The target is a virulence protein from Bacteroidales, possibly a single domain of it.

Target sequence: MDRGIITISDTGTVFMPAISVWMTQPEIADLFGVYCSDIRKAIRSIYKAHEADEQETMRCISNDDRTSMDVYSLEMVINIAFRLRSRESLYFRQHLMRVLHPDNKNTDCLLLYMTGYKERMLFS

Starting nanobody, numbered sequentially: QVQLQESGGGLVQAGGSLRLSCTTSGFTGIMLILSWFRQAPGEEREFVGAILTIGRITDYADSVKGRFTISRDNAKNTFYLQMNSLKTEDTAVYYCAARGLGLSSSGQLLRVDYWGQGTQVTVSS

Backbone model:
């Protein structure tokens, strides 16, 4: 089954796939340079806090030997990035912020992003 | 096609309460900011409040702090504006809005902004 996998270079460049993102916990752990247990804890916390809908952000896919694995959508990968403190998660969050607010380069401050959002929506 | 649809507007007496709903559909990325704006006749549209979906960080206009609360129902693709202790100056058309990230077919993250059509709230004395 073809799945989009996000990667980050040694220099912090984020590579987005051209197909839908669906990543396993080990793949997300590798992306963010953390342990799988960190990813599992983040996922559990996100669902417990109702910050993402499990029905829309997780799929169980079948392997050839009738075993299965859980894969998580781009939405969940983004949510996880904001719960981590790794260098790779910082690079990923900075990439998102540059897309969201290009005038405030290299920032991951959500409060500053909120300020720019209010101004943009009011005067656009 | 992404759509935002407000509901729950109407007539209410001063001191009363009203809950507005915004239902989202058709979105395949992540909605990062869910917000409410309002516009009274002859006035500029003004910010009411917003919630960042990540970390549930909220921000409100000073004129509504302590009276209005934004919340989200993750199971229904719906977010709400609970309006308490309503005043006549709260009379306006209320708009929900969202900012998100989508993934293009070429593998680029795109910022996308959406607006609802608005719902009238009238607070009588």
């Amino acid at each position: 089954m073809d799945r989009g996998i996000i990667t980050i270079s040694d220099t912090g460049t984020v590579f987005m796939p051209a197909i839908s993102v669906w990543m396993t916990q080990p793949e997300i752990a590798d992306l963010f340079g953390v342990y799988c247990s960190d990813i599992r804890k983040a996922i559990r916390s996100i669902y417990k806090a109702h910050e993402a809908d499990e029905q829309e952000t997780m799929r169980c896919i079948s392997n050839d030997d009738r075993t299965s694995m859980d894969v998580y959508s781009l939405e969940m990968v983004i949510n996880i990035a904001f719960r981590l403190r790794s260098r790779e998660s910082l690079y990923f969050r900075q990439h998102l912020m540059r897309v969201l607010h290009p005038d405030n380069k290299n920032t991951d401050c959500l409060l500053l992003y909120m300020t720019g959002y209010k101004e943009r929506m009011l005067f656009s | 096609q992404v759509q935002l649809q407000e509901s729950g507007g109407g007539l209410v007496q001063a001191g009363g309460s009203l809950r507005l709903s915004c239902t989202t559909s058709g979105f395949t990325g992540i909605m990062l900011i869910l917000s409410w704006f309002r516009q009274a006749p002859g006035e500029e549209r003004e910010f009411v409040g917003a919630i960042l979906t990540i970390g549930r960080i909220t921000d409100y206009a000073d004129s509504v702090k302590g009276r209005f609360t934004i919340s989200r129902d993750n199971a229904k693709n719906t977010f709400y504006l609970q309006m308490n202790s309503l005043k006549t100056e709260d009379t306006a058309v209320y708009y929900c809005a969202a900012r998100g990230l989508g993934l293009s077919s070429s593998g680029q993250l795109l910022r996308v902004d959406y607006w609802g059509q608005g719902t009238q709230v009238t607070v009588s004395s």

All structures and binding effects here are computed, not measured, and may be mistaken.

### Candidate 1: I33L, R111Q, Y114L

Binder Ile33 rests against target Tyr113 and Tyr117, and binder Tyr114 grazes target Met121. Binder Arg111 lies against target Leu100, near the like-charged target Arg120. Predicted binding moves downward. No reliable pose emerges, so the loss can't be traced to a particular change or contact.

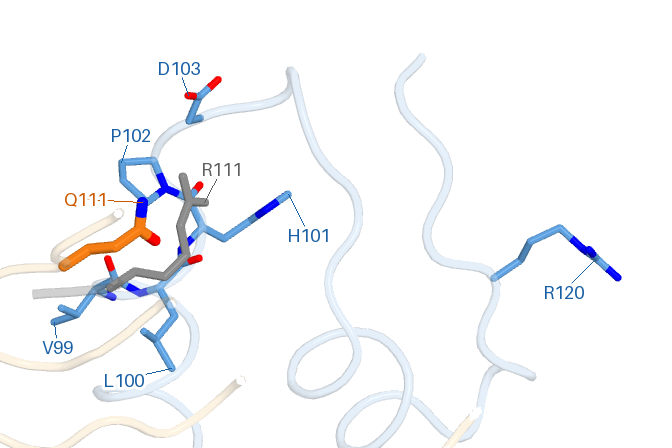
R111Q near target Leu100 and Arg120, with the old side chain gray, the new one orange and target residues blue. Throughout, dashed lines are the polar contacts of just the one model drawn; only those that persist from model to model count as bonds in the text.

### Candidate 2: S35R, L101Y

Binder Ser35 hydrogen-bonds to target Tyr117, while Leu101 in CDR3 sits against target Val99 and Leu100. As a pair, the changes appear to strongly disfavor binding in the model. The pose is uncertain, but both replacements are bulkier, so crowding is plausible.

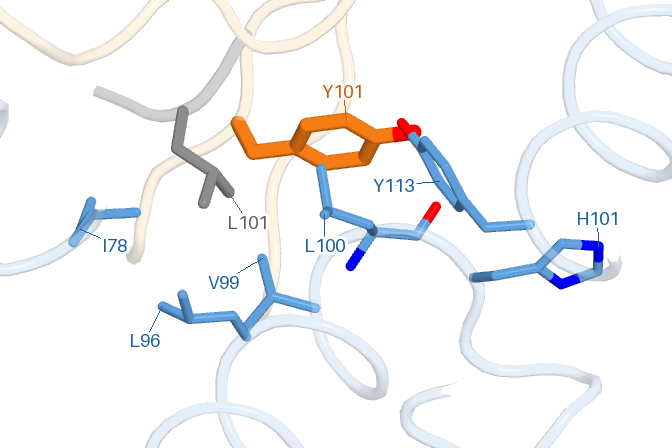
L101Y laid onto the parent's pose, near target Leu96, Val99 and Leu100.

### Candidate 3: I54L

Ile54 in CDR2 leans on target Phe82. The variant's predicted affinity decreases. Leucine keeps that contact and adds target Asn79, but binder Arg99 loses target Tyr113 and binder Leu103 loses target Met16. Moving the side-chain branch outward may spoil the fit, though the contacts don't settle it.

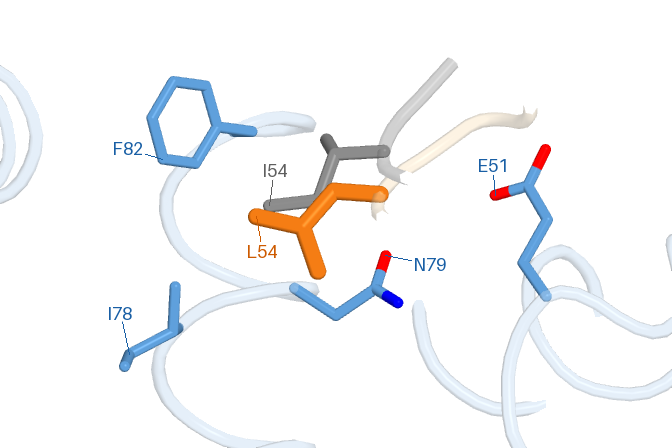
I54L beside target Asn79 and Phe82.

### Candidate 4: I54V, G55N, L110I

Binder Ile54 meets target Phe82, the backbone of binder Gly55 hydrogen-bonds to target Glu51, and binder Leu110 brushes target Val99. All told, this variant is predicted to bind more strongly, and it becomes the parent sequence.

Valine keeps target Phe82, asparagine only skims target Glu51 and Leu110, and isoleucine still brushes target Val99. Binder Ile30 and Leu103 both gain target Leu74, which may help, although no change is isolated. The two contacts lost in candidate 3 vanish here too, so they probably don't explain that result.

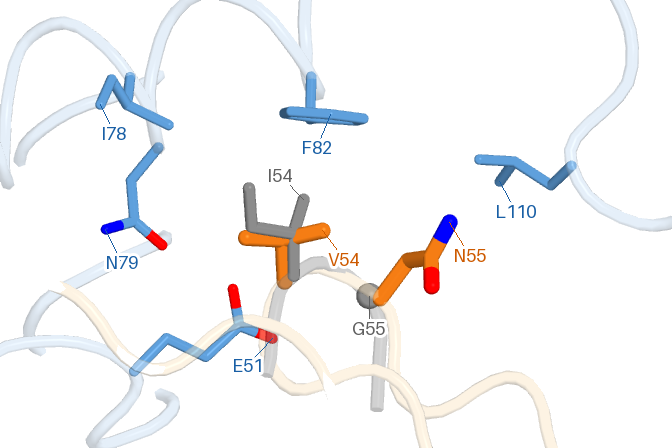
I54V and G55N near target Glu51, Phe82 and Leu110.

### Candidate 5: I30F, S35G

Ile30 in CDR1 nestles against target Leu74, Glu75 and Ile78, and binder Ser35 hydrogen-bonds to target Tyr117. After these changes, the binder is expected to hold on more loosely than the parent sequence does. It shifts, phenylalanine and binder Leu103 both miss target Leu74, and glycine makes no lasting contact. Either an ill-fitting ring or the missing hydroxyl could be responsible.

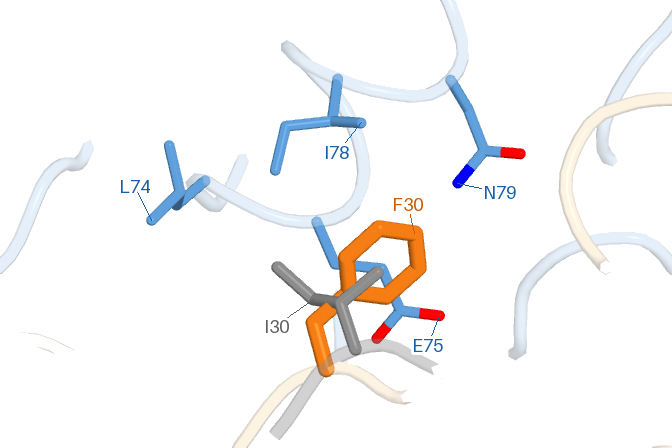
I30F beside target Leu74, Glu75 and Ile78.

### Candidate 6: R56I, D113M

Arg56 in CDR2 hydrogen-bonds to the backbone of target Ala49, and Asp113 in CDR3 grazes target Met121. With these changes, the modelled interaction is badly undermined. Neither new side chain finds a steady partner, and the binder moves. Binder Arg99 gains a salt bridge to target Asp108 and binder Arg111 reaches target Pro102, but two unpartnered hydrophobic groups may cost more than that returns.

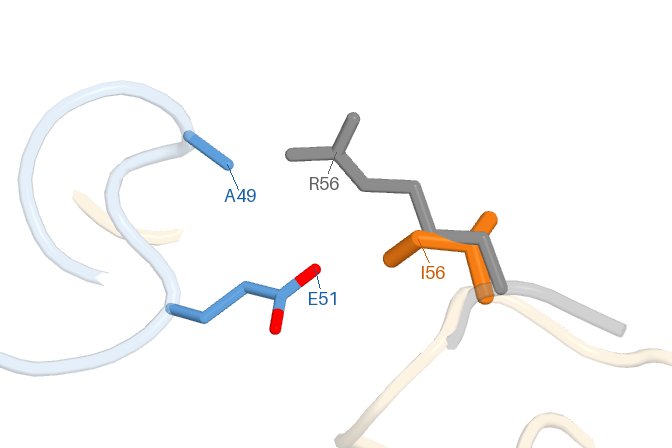
R56I near target Ala49 and Glu51.

### Candidate 7: G100H, D113H

In CDR3, Gly100 lightly touches target Leu100, and Asp113 does the same with target Met121. The predicted direction for binding is downward. Binder His100 only skims target Leu100, and binder His113 has no stable contact. In a shifted pose, binder Met31 gains target Phe82, Leu96 and Leu100, while binder Leu103 loses target Leu74. Perhaps the rings distort the loop.

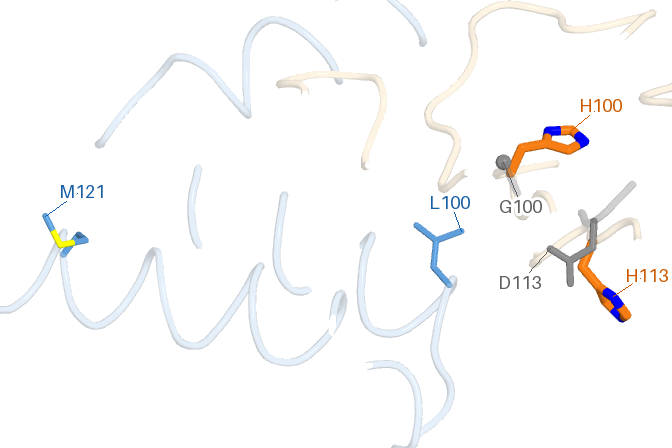
G100H and D113H with target Leu100 and Met121.

### Candidate 8: D113E

Binder Asp113, at the edge of target Met121, gains one methylene and keeps its charge. Taken on its own, D113E appears to disfavor computed binding. Glutamate makes no steady contact and the pose moves. So faint a lost contact explains little, and an effect on loop shape is possible.

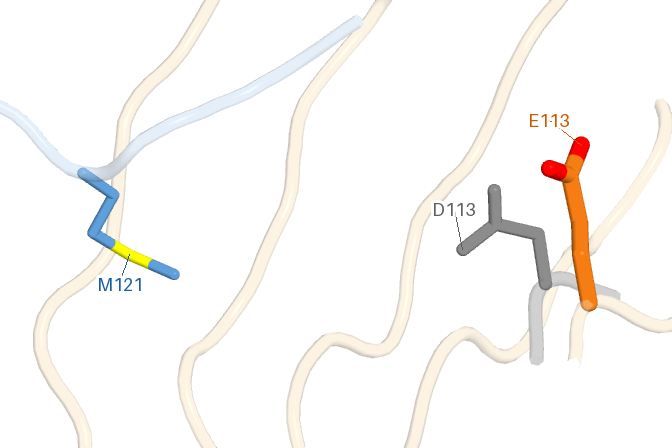
D113E near target Met121.

### Candidate 9: T53F

Thr53 in CDR2 just reaches target Glu51. The variant's expected affinity drops. Phenylalanine finds no partner, and the binder shifts: its Arg56 loses the bond to target Ala49, its Leu101 leaves target Leu96, and its Leu103 leaves target Leu74. The ring probably disturbs how CDR2 sits.

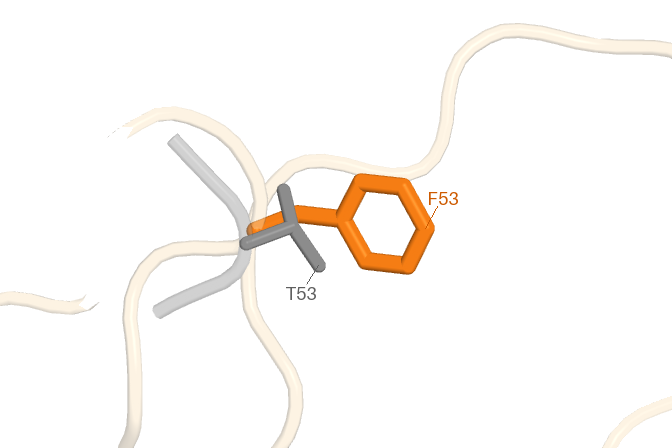
T53F, with no target residue close enough to draw.

### Candidate 10: G107I

Gly107 in CDR3 skims target Met16 and Pro17. Overall, the variant is predicted to bind more weakly. Isoleucine does settle against target Ala18, so the contacts don't explain the loss. The loop may need glycine's backbone freedom.

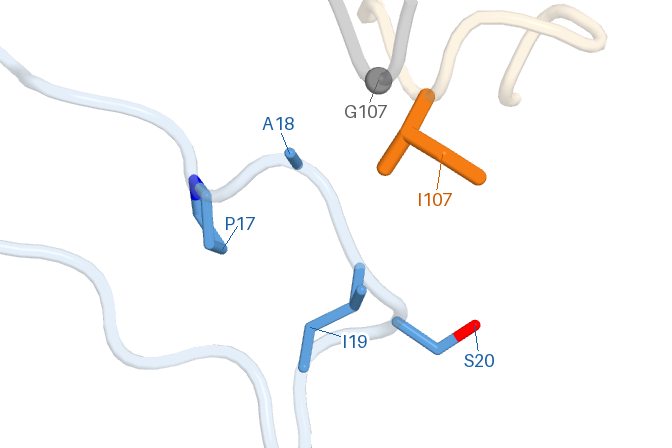
G107I beside target Pro17 and Ala18.

### Candidate 11: R111S

Binder Arg111 lies along target Leu100, close to the positive target Arg120. After R111S, the modelled grip is looser than that of the parent sequence. Serine only grazes target Val99 and Leu100, and binder Ile30 loses target Leu74. Arginine's long aliphatic stem seems to be worth more than any relief from charge repulsion.

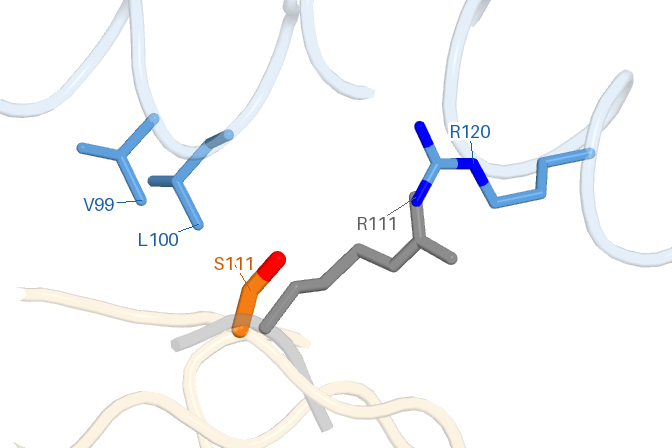
R111S with target Val99, Leu100 and Arg120.

### Candidate 12: L32I

Leu32 in CDR1 presses against target Leu100. Due to L32I, the predicted interaction is reinforced, and this becomes the parent sequence. Isoleucine keeps the same partner while the pose adjusts. Branching nearer the backbone may give a snugger fit with the same hydrophobic chemistry.

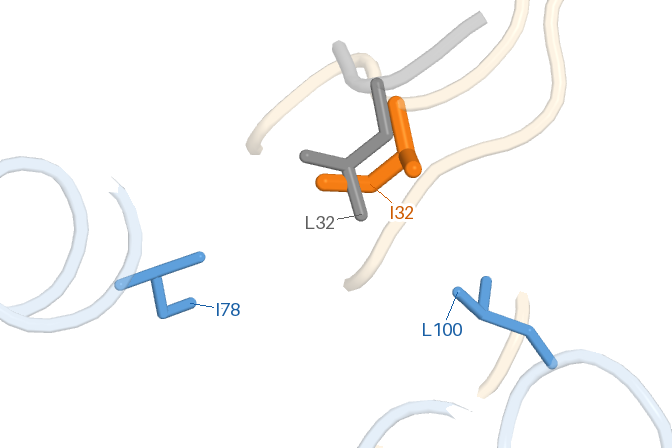
L32I near target Ile78 and Leu100.

### Candidate 13: L52I, R56M

In the current parent, binder Leu52 has no steady contact, and binder Arg56 is modelled in a salt bridge with target Glu51. Predicted binding moves sharply downward. The pose shifts, with isoleucine on target Met114 and methionine against target Glu51. Putting a nonpolar group beside that carboxylate may be costly, but the two changes aren't separated.

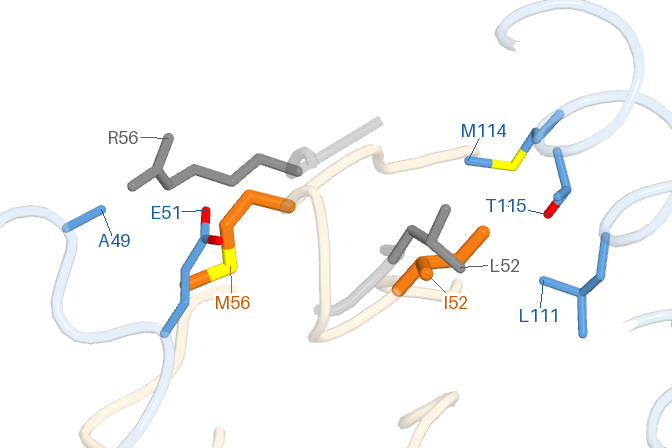
L52I and R56M with target Ala49, Glu51 and Met114.

### Candidate 14: V112I, D113E

Neither Val112 nor Asp113 in CDR3 now has a steady target contact. Taken together, the changes appear to favor binding in the model, and both enter the parent sequence. The new residues lack steady contacts too, so any benefit is presumably indirect. D113E alone hurt in candidate 8, and the difference could come from V112I or from the L32I background.

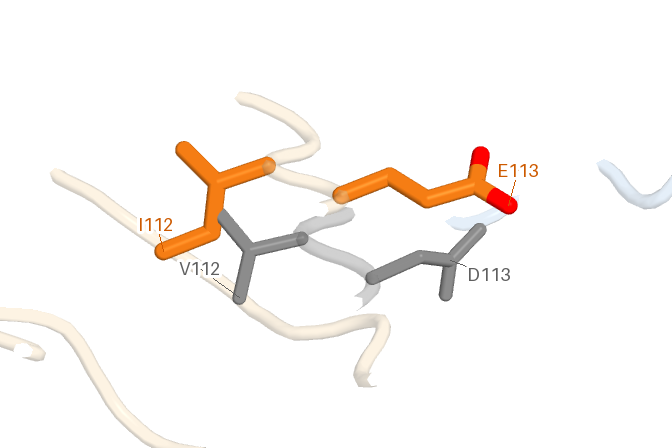
V112I and D113E, with no target residue close enough to draw.

### Candidate 15: G100V, L101S, L103K

Binder Gly100 brushes target Leu100, binder Leu101 covers target Val99 and Leu100, and binder Leu103 meets target Leu74. The variant's predicted affinity falls steeply. There is no dependable pose to inspect. Polar replacements for two leucines probably suit this greasy surface poorly, and valine may also strain the loop.

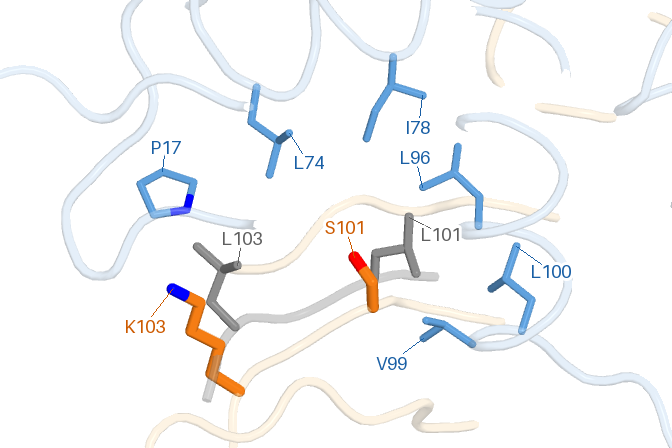
L101S and L103K laid onto the parent's pose, near target Leu74, Val99 and Leu100.

### Candidate 16: R56G

In this parent, binder Arg56 hydrogen-bonds to the backbone of target Ala49. All told, the variant is predicted to bind about as well, and the parent sequence stays. Glycine merely grazes target Glu51, so the hydrogen bond looks dispensable here. The large losses in candidates 6 and 13 may therefore reflect the hydrophobic replacements or their companion changes more than the absence of arginine.

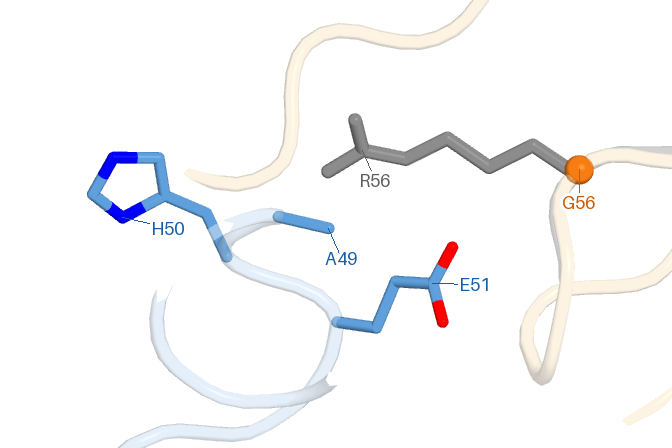
R56G beside target Ala49, His50 and Glu51.

### Candidate 17: I33N, G100P, G107E

Binder Ile33 now has no lasting contact, binder Gly100 skims target Leu100, and binder Gly107 skims target Met16, Pro17 and Ala18. After these changes, the binder is expected to hold on far more loosely than the parent sequence does. No trustworthy pose results. Replacing two glycines could reshape CDR3, and asparagine could unsettle CDR1.

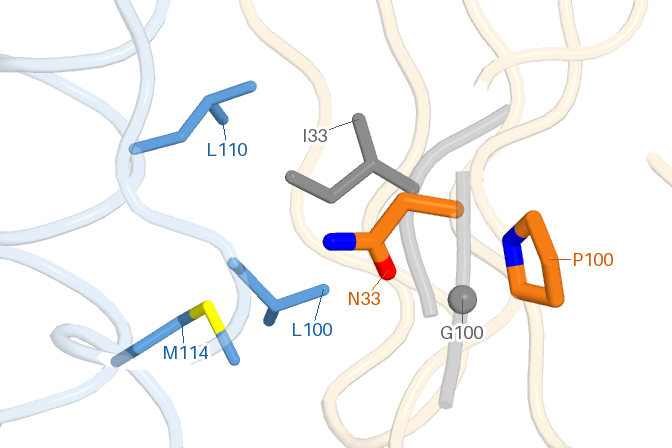
I33N and G100P laid onto the parent's pose, near target Leu100, Leu110 and Met114.

### What the predictions favor

The best design is candidate 14, which carries L32I, I54V, G55N, L110I, V112I and D113E. It is predicted to bind far better than the starting nanobody, with a confidently modelled interface.

Final sequence: QVQLQESGGGLVQAGGSLRLSCTTSGFTGIMIILSWFRQAPGEEREFVGAILTVNRITDYADSVKGRFTISRDNAKNTFYLQMNSLKTEDTAVYYCAARGLGLSSSGQLIRIEYWGQGTQVTVSS

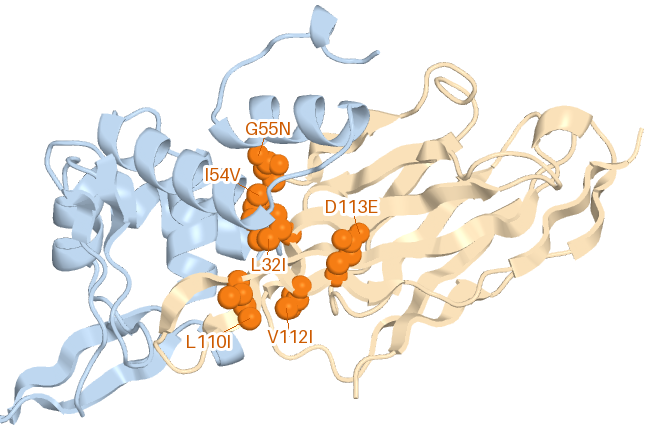
The whole final complex, with the target pale blue, the binder pale orange and side chains that differ from the start as orange spheres.

The predictions favor aliphatic side chains against the target's hydrophobic helices. Target Leu100 is the hub, surrounded by binder Ile32, Arg99, Leu101 and Arg111, while binder Leu101, Leu109 and Arg111 cover target Val99. Binder Ile30 and Leu103 hold target Leu74, binder Val54 meets target Asn79 and Phe82, and binder Leu52 and Ile57 reach the patch of target Leu110, Tyr113 and Met114. Binder Arg56, Arg99 and Gln108 add hydrogen bonds to the target backbone, though the first appears optional.

Single changes in the binder favor isoleucine over leucine at 32 and 54, long arginine over serine at 111, threonine over phenylalanine at 53, and glycine over isoleucine at 107. Combined changes argue, less directly, against aromatics at 30 or 101, polar residues at 101 and 103, hydrophobic residues at 56, and replacing binder Ser35 or Gly100. Overall, the predictions favor mostly small adjustments of shape that preserve the hydrophobic contacts and avoid adding bulk at the CDR3 glycines.